Interviewer: The target is a VapC family toxin of a type II toxin-antitoxin system, from an unclassified Ekhidna.

Its sequence is: MEKNNLLIDSQILIWSQHEPEKLSKKARDFLLDDRLIKWVSVVSIWELTVKITKGTLKFDFNWNHLFENQPFELLKVEVNHIDKTRTLPFIHKDPFDRLLIAQSIVEGIPLITSDKQIQLYDFPHFKA

The starting minibinder is: MEELKKRLDDLQKDLARVEMLLGFSEQYYRYMEGVDPALQARVGARIAQLEVERKSLVPQVAEAERQVAAAQ

Predicted structure:
């Protein structure tokens, strides 16, 4: 496991860009720690774009602007990430979250999340 | 009183957002040093924009805080 990587779930990304008062001090400190490489998954971009299109998310995102101005790396989806979802316990039903968990496990990158159901999985994760 | 508290809350949230975005942009600016001068310059311009927003928000938050305190 690389100690210097952090995978950010969709809710944490929303809070970091629009509602940082909802982040714990510890989560804010991790997000602003320049020793950590902060990854945003294509899965989260897709999920948030779906919500924006449906009108269920009030906040908008300019994805090119985010990656061009902030220290986030894009994590692409690979077939082995998708394959890994087949062995995840059905604790969480949301396909976006299940794929994010799978990516975290396959890549060995700890996930920062506030979602209690995600936190029930046996993998390295960090509470937000 | 509720109107004053809501205005203060909105301003505080705006300032918190700008400060978080500044933190991200400043981190990225340092990351790009010696790597991509054109990108670093663009990020520097973004930092300048955010600093202007912060300079405008700081005194507004302070004034809103005084108004809430005076109304209590």
């Amino acid at each position: 496991m690389e100690k210097n990587n952090l995978l950010i779930d969709s809710q944490i990304l929303i809070w970091s860009q629009h509602e940082p008062e909802k982040l714990s001090k510890k989560a804010r400190d991790f997000l602003l720690d320049d020793r950590l490489i902060k990854w945003v998954s294509v899965v989260s971009i897709w999920e948030l774009t779906v919500k924006i299109t449906k009108g269920t998310l009030k906040f908008d995102f300019n994805w090119n602007h985010l990656f061009e101005n902030q220290p986030f790396e894009l994590l692409k989806v690979e077939v082995n990430h998708i394959d890994k979802t087949r062995t995840l316990p059905f604790i969480h039903k949301d396909p976006f979250d299940r794929l994010l968990i799978a990516q975290s496990i396959v890549e060995g990158i700890p996930l920062i999340t506030s979602d209690k159901q995600i936190q029930l999985y046996d993998f390295p994760h960090f509470k937000a | 009183m509720e109107e004053l508290k809501k205005r203060l809350d909105d301003l505080q949230k705006d300032l918190a957002r700008v400060e978080m975005l500044l933190g991200f942009s400043e981190q990225y600016y340092r990351y790009m040093e010696g790597v991509d001068p054109a990108l670093q310059a663009r990020v520097g311009a973004r930092i300048a924009q955010l600093e202007v927003e912060r300079k405008s928000l700081v005194p507004q938050v302070a004034e809103a805080e005084r108004q809430v305190a005076a109304a209590q």

Designer: None of these binders has been made or tested, so every structure and outcome here is a prediction.

Interviewer: What do L21M and F24W, in the binder's first helix, do?

Designer: The mutant comes out behind in the prediction. Both side chains stay hydrophobic, but neither design settles convincingly on the target, so contacts cannot explain the difference. The start remains the reference, meaning the best design so far.

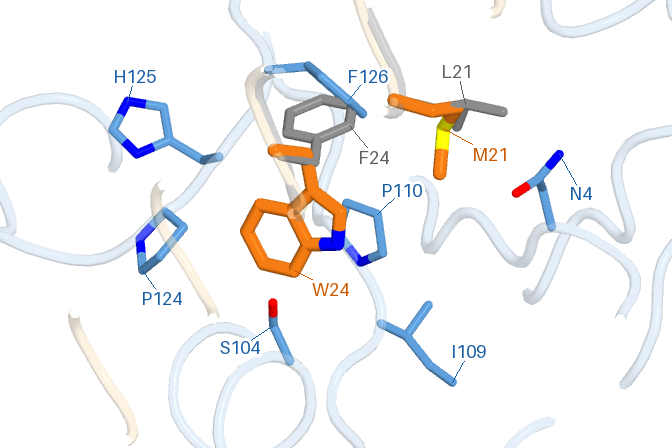
F24W and L21M near target Ile109, Pro110 and Phe126, with the old binder laid onto the new pose, old side chains gray, new ones orange and target residues blue. In every panel, a dashed line is a polar contact in that particular model; the text follows the consensus of the predictions, so the two can differ.

Interviewer: And F24L with Y28L, a turn apart on that helix?

Designer: This also falls behind. Two aromatic rings give way to smaller leucines, and the binder's placement stays too uncertain to show why.

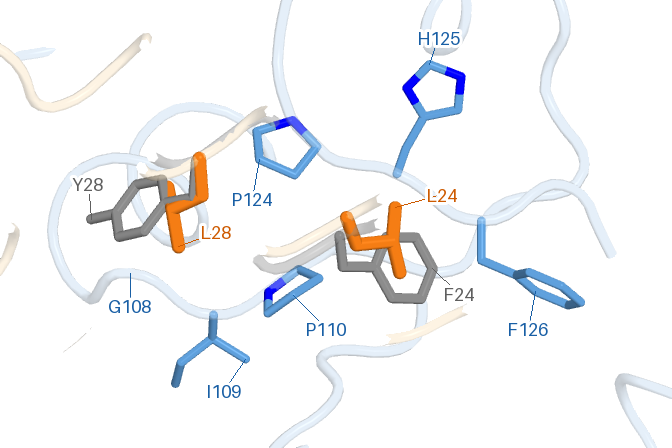
F24L and Y28L overlaid near target Ile109, Pro110 and His125.

Interviewer: What about F24L with R46Y, in the second helix?

Designer: That comes out far ahead in the prediction and becomes the reference. The binder now has a defined site. Its Leu24 nestles among target Leu31, Leu32, Gln70, Pro71 and Phe72, while its Tyr46 rests against target His65 and Asn69. Leucine plausibly fits that largely hydrophobic patch, and tyrosine offers its polar neighbors a broad, uncharged face. The credit belongs to the pair.

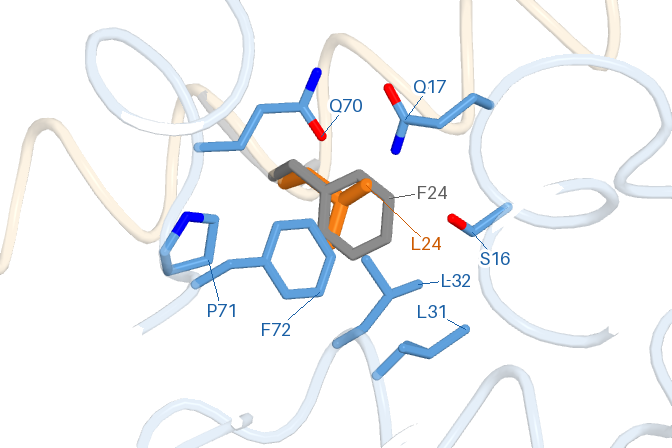
F24L among target Leu31, Leu32, Pro71 and Phe72.

Interviewer: From there, how do L24F and Y46M fare?

Designer: They land far behind, with no reliable placement. Phenylalanine may crowd the patch around target Leu31, and methionine lacks the ring that lay against target His65, but either could be responsible.

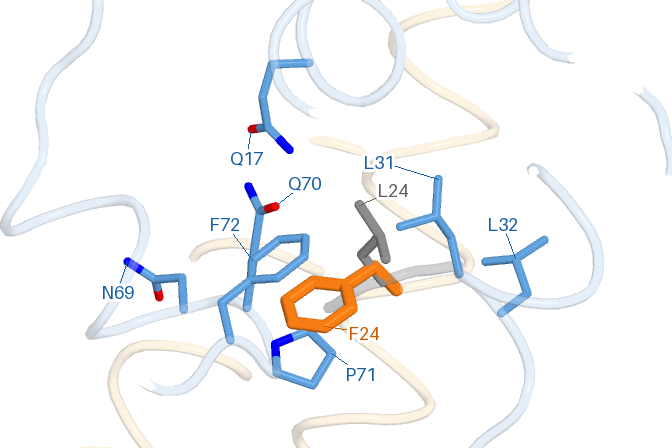
L24F laid onto the earlier pose, beside target Leu31, Pro71 and Phe72.

Interviewer: What happens with L21N and L24Y?

Designer: The prediction puts this mutant far behind, and its position is unresolved. In the reference, binder Leu21 leans on target Gln17. Asparagine offers less nonpolar surface there, while tyrosine may be too bulky to replace binder Leu24.

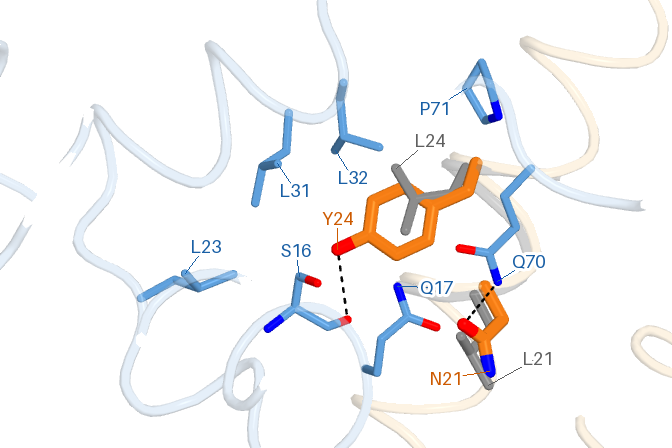
L24Y and L21N with target Gln17, Leu31 and Gln70.

Interviewer: And the neighboring mutations L24F and S25E?

Designer: They come out far behind, again without a dependable pose. Binder Ser25 hydrogen-bonds to the backbone of target Asn69 in the reference. Glutamate is longer, charged and lacks serine's hydroxyl, which may compound any crowding from the phenylalanine.

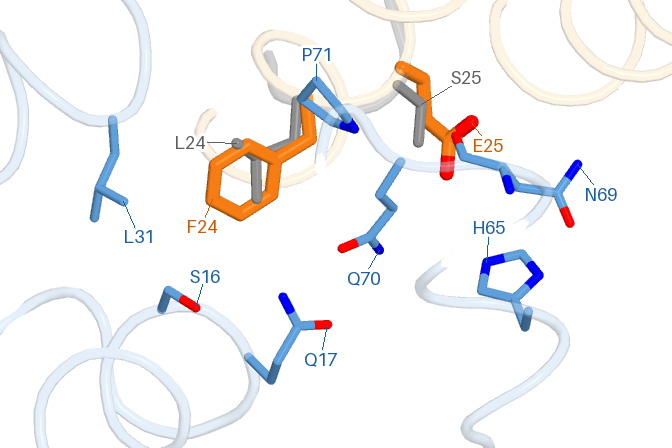
L24F and S25E with target Leu31, His65 and Asn69.

Interviewer: How about M20S and V43H, one in each helix?

Designer: That mutant is far behind in the prediction, and it sits differently. Binder Met20 spans target Ser16, Pro20, Leu23, Leu31 and Leu32, whereas the serine touches and hydrogen-bonds to target Arg28. Binder Val43 only grazes target Glu68 and Asn69, while the histidine bonds to the backbone of target Gln17. The new bonds probably cannot replace methionine's hydrophobic reach.

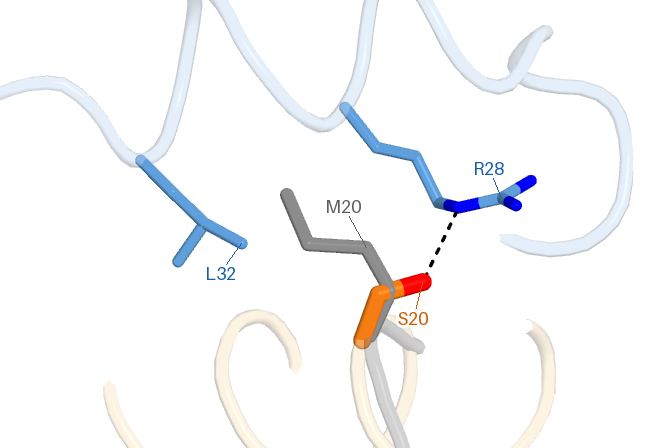
M20S overlaid near target Arg28 and Leu32.

Interviewer: What comes of A16T, in the first helix, with Y46R?

Designer: It ends up far behind. Threonine meets target Pro20 more fully than alanine does, but arginine only brushes target His65 and Asn69, and binder Ser25 loses its hydrogen bond. This suggests that the tyrosine helps seat that side of the interface, though the threonine may also matter.

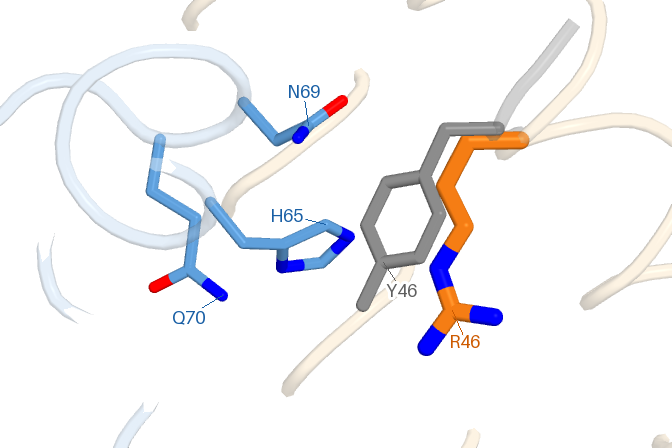
Y46R beside target His65, Asn69 and Gln70.

Interviewer: And Y28D with R42Q, in the second helix?

Designer: The pair comes out behind. Aspartate keeps the tyrosine's contacts with target Asn69, Gln70 and Pro71, loses Glu68, and bonds to the Gln70 backbone. Glutamine bonds to target Glu68, where arginine only skimmed Asn69. Binder Gln27 gains contact with target Leu32, and binder Tyr31 with target Asp34 and Pro71. These gains do not explain the result, although stripping water from a charged aspartate may be costly.

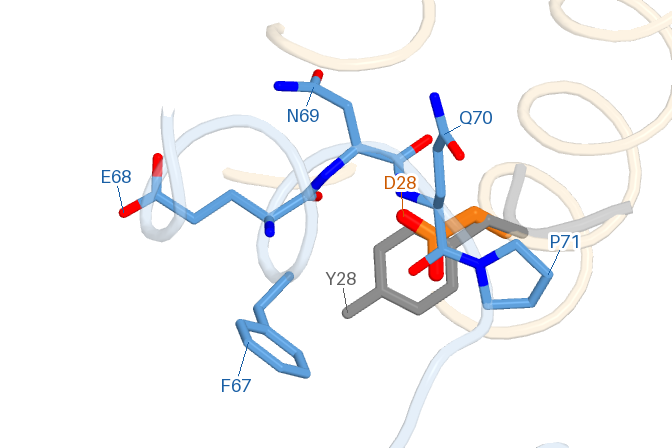
Y28D beside target Glu68, Asn69, Gln70 and Pro71.

Interviewer: What do L24Y and R30K, both in the first helix, give?

Designer: A mutant far behind the reference. Lysine preserves the arginine's salt bridge to target Asp34. Tyrosine bonds to the backbone of target Ser16 but gives up target Phe72, and binder Met20 loses target Ser16, Leu23 and Leu31. The larger ring appears to displace the methionine.

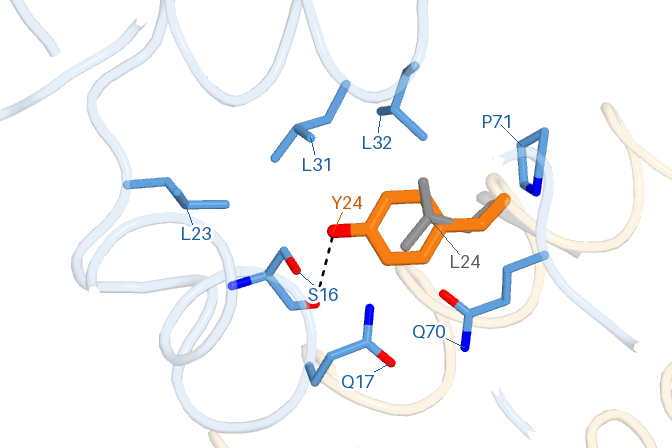
L24Y among target Ser16, Leu23, Leu31 and Leu32.

Interviewer: What about Y28L and Y31R, farther along that helix?

Designer: These come out ahead in the prediction, and both carry forward into the new reference. Leucine still covers target Asn69, Gln70 and Pro71, though not Glu68. Binder Tyr31 had no lasting partner, but arginine forms a salt bridge with target Asp34 and hydrogen-bonds to the backbones of target Asp34 and Leu36. That may outweigh its closeness to the like-charged target Lys38. Target Leu32 also trades binder Leu24 for binder Gln27. Neither mutation's share can be separated out.

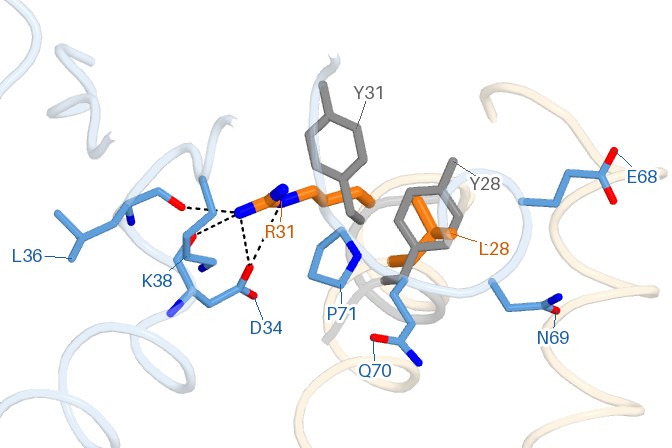
Y28L and Y31R with target Asp34, Leu36, Lys38 and Pro71.

Interviewer: How do A16T and R31F compare with that reference?

Designer: They fall far behind. The binder shifts, its phenylalanine meeting target Trp46 and Thr49, and threonine loses even alanine's faint touch on target Pro20. Phenylalanine cannot supply arginine's salt bridge or side-chain hydrogen bonds, which may explain the move.

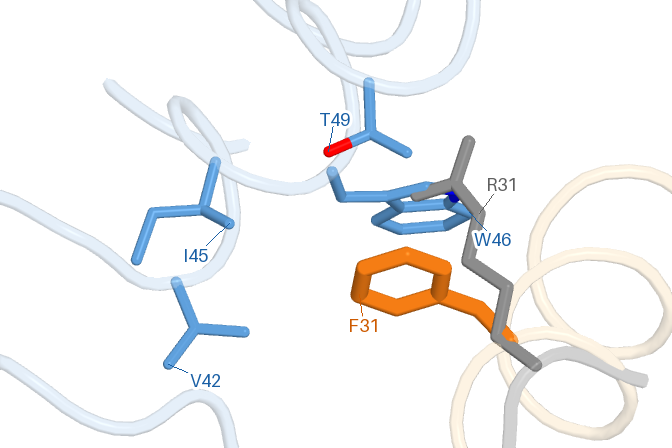
R31F overlaid near target Trp46 and Thr49.

Interviewer: And R17N with R42N, one per helix?

Designer: The prediction leaves them far behind, with no clear docking position. In the reference, binder Arg17 lies along target His18 and Pro20, while binder Arg42 hardly reaches target Asn69. Asparagine may be too short, and removing two positive charges could matter at a site with several acidic residues.

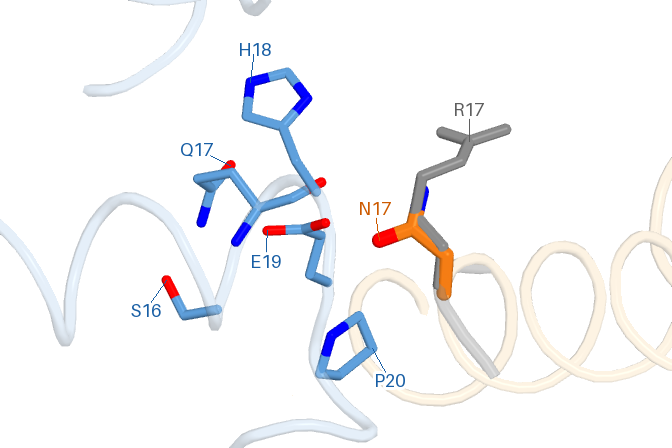
R17N laid onto the earlier pose, beside target His18, Glu19 and Pro20.

Interviewer: What happens with L24F and R31I?

Designer: This mutant trails far behind and cannot be placed reliably. Isoleucine cannot reproduce arginine's polar bonds around target Asp34, and phenylalanine may again fit poorly where leucine sat.

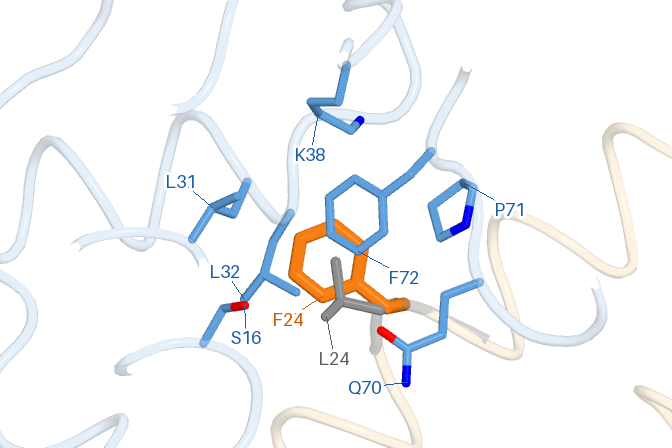
L24F laid onto the earlier pose, among target Leu31, Pro71 and Phe72.

Interviewer: How about L24N and Y46S?

Designer: Far behind as well, and the pose becomes uncertain. These small polar side chains probably sacrifice both leucine's hydrophobic fit near target Phe72 and tyrosine's broad contact with target His65 and Asn69.

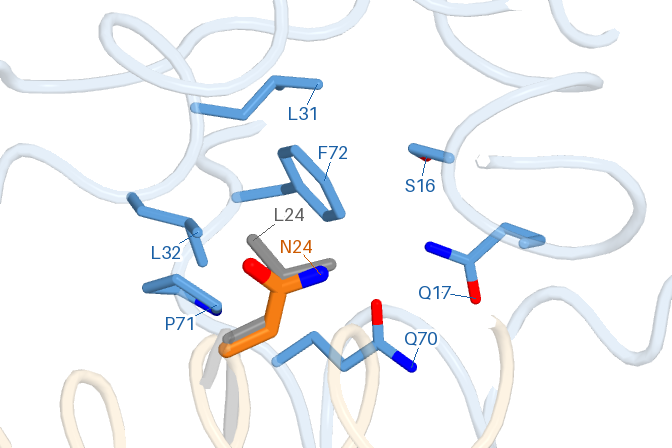
L24N laid onto the earlier pose, near target Leu31, Gln70 and Phe72.

Interviewer: And Q27Y with L28I, adjacent in the first helix?

Designer: They come out far behind in the prediction. In the reference, binder Gln27 hydrogen-bonds to target Lys38 and the backbone of target Leu31, while binder Leu28 lies by target Pro71. The mutant relocates, with tyrosine against target Trp46 and Phe96 and isoleucine against target Trp46 and Ile82. Losing glutamine's amide, which both donates and accepts hydrogen bonds, is one plausible cause.

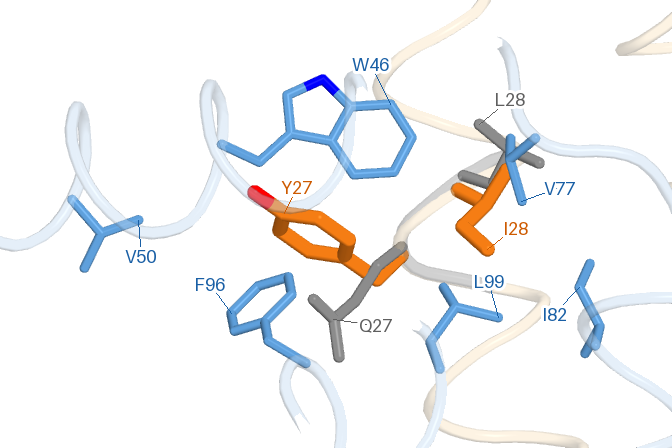
Q27Y and L28I overlaid near target Trp46, Ile82 and Phe96.

Interviewer: What do R17L and V43I do?

Designer: They put the design far behind, in another pose. Binder position 17 leaves target His18 and Pro20 for Arg86 and Phe90, and position 43 now grazes target Val79 and Ile82 instead of Glu68 and Asn69. Like asparagine, leucine lacks arginine's length and charge, which the original site may prefer.

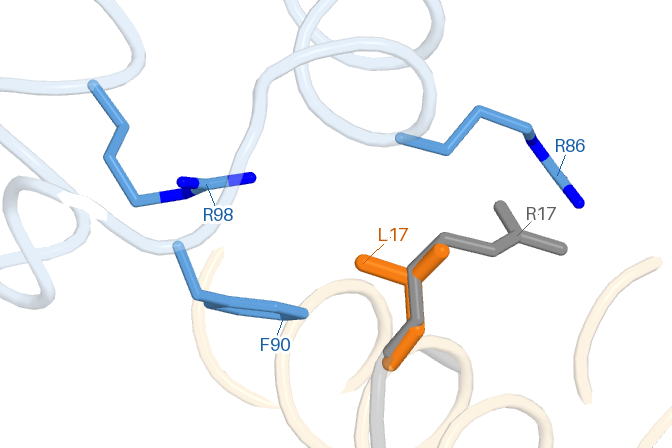
R17L overlaid near target Arg86, Phe90 and Arg98.

Interviewer: How does L24F with R31Y fare?

Designer: It comes out far behind. Both restored starting residues meet target Trp46 in a different pose, and the phenylalanine also reaches target Pro95, Phe96 and Leu99. That surface apparently does not compensate for leaving target Phe72 and Asp34.

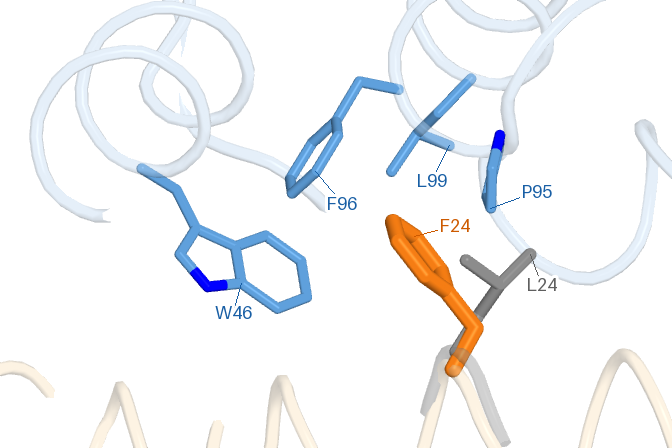
L24F overlaid near target Trp46, Pro95, Phe96 and Leu99.

Interviewer: And M20V with Q27K?

Designer: The prediction has it far behind, without a trustworthy placement. Valine probably cannot span methionine's patch from target Pro20 to Leu32, and lysine would bring a positive charge toward target Lys38, where glutamine made a hydrogen bond.

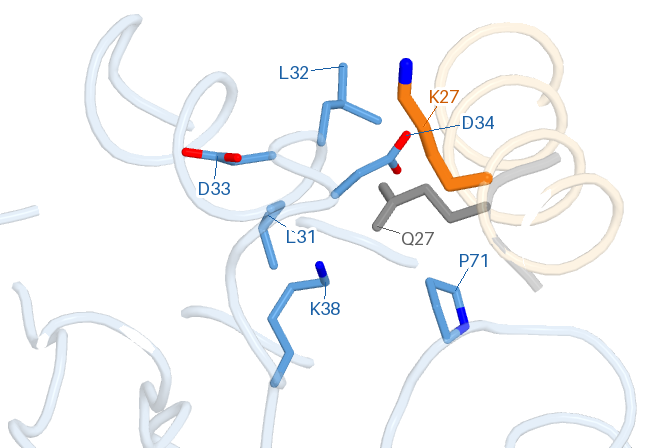
Q27K beside target Leu31, Asp34 and Lys38.

Interviewer: Which design is best overall?

Designer: The one carrying F24L, Y28L, Y31R and R46Y. It comes out far ahead of the start, with a confidently predicted interface.

Its sequence is: MEELKKRLDDLQKDLARVEMLLGLSEQLYRRMEGVDPALQARVGAYIAQLEVERKSLVPQVAEAERQVAAAQ

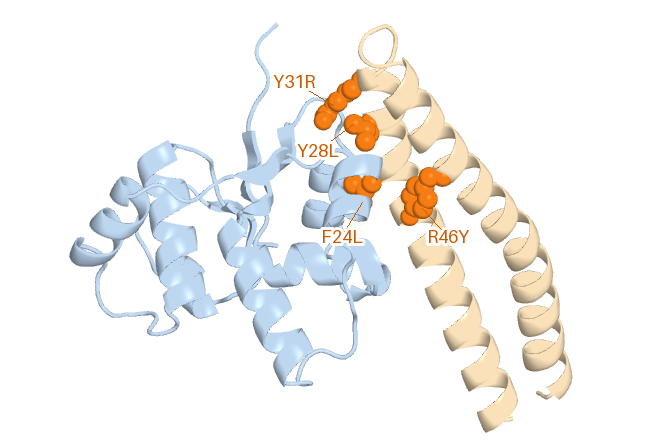
The final complex, with the target pale blue, the binder pale orange and side chains that differ from the start as orange spheres.

Interviewer: So what does this target want from a binder?

Designer: The predictions favor a helix with a hydrophobic, nonaromatic center. Binder Met20 and Leu24 cover the patch around target Leu31, and binder Leu28 continues along target Pro71. Around them, binder Ser25 and Gln27 hydrogen-bond to the target backbone, binder Arg30 and Arg31 pair with target Asp34, and binder Lys13 and Arg17 lay long side chains against the target's His18 to Glu21 stretch. From the second helix, Tyr46 sets a ring against target His65 and Asn69.

Because the mutations come in pairs, each position's preference is an inference. With that caution, the predictions disfavor aromatic or small polar residues at binder position 24, shorter side chains at 17 and 20, acids at 25 and 28, and giving up the amide at 27, the positive charge at 31 or the ring at 46. They favor preserving the hydrophobic center over gaining hydrogen bonds at its expense.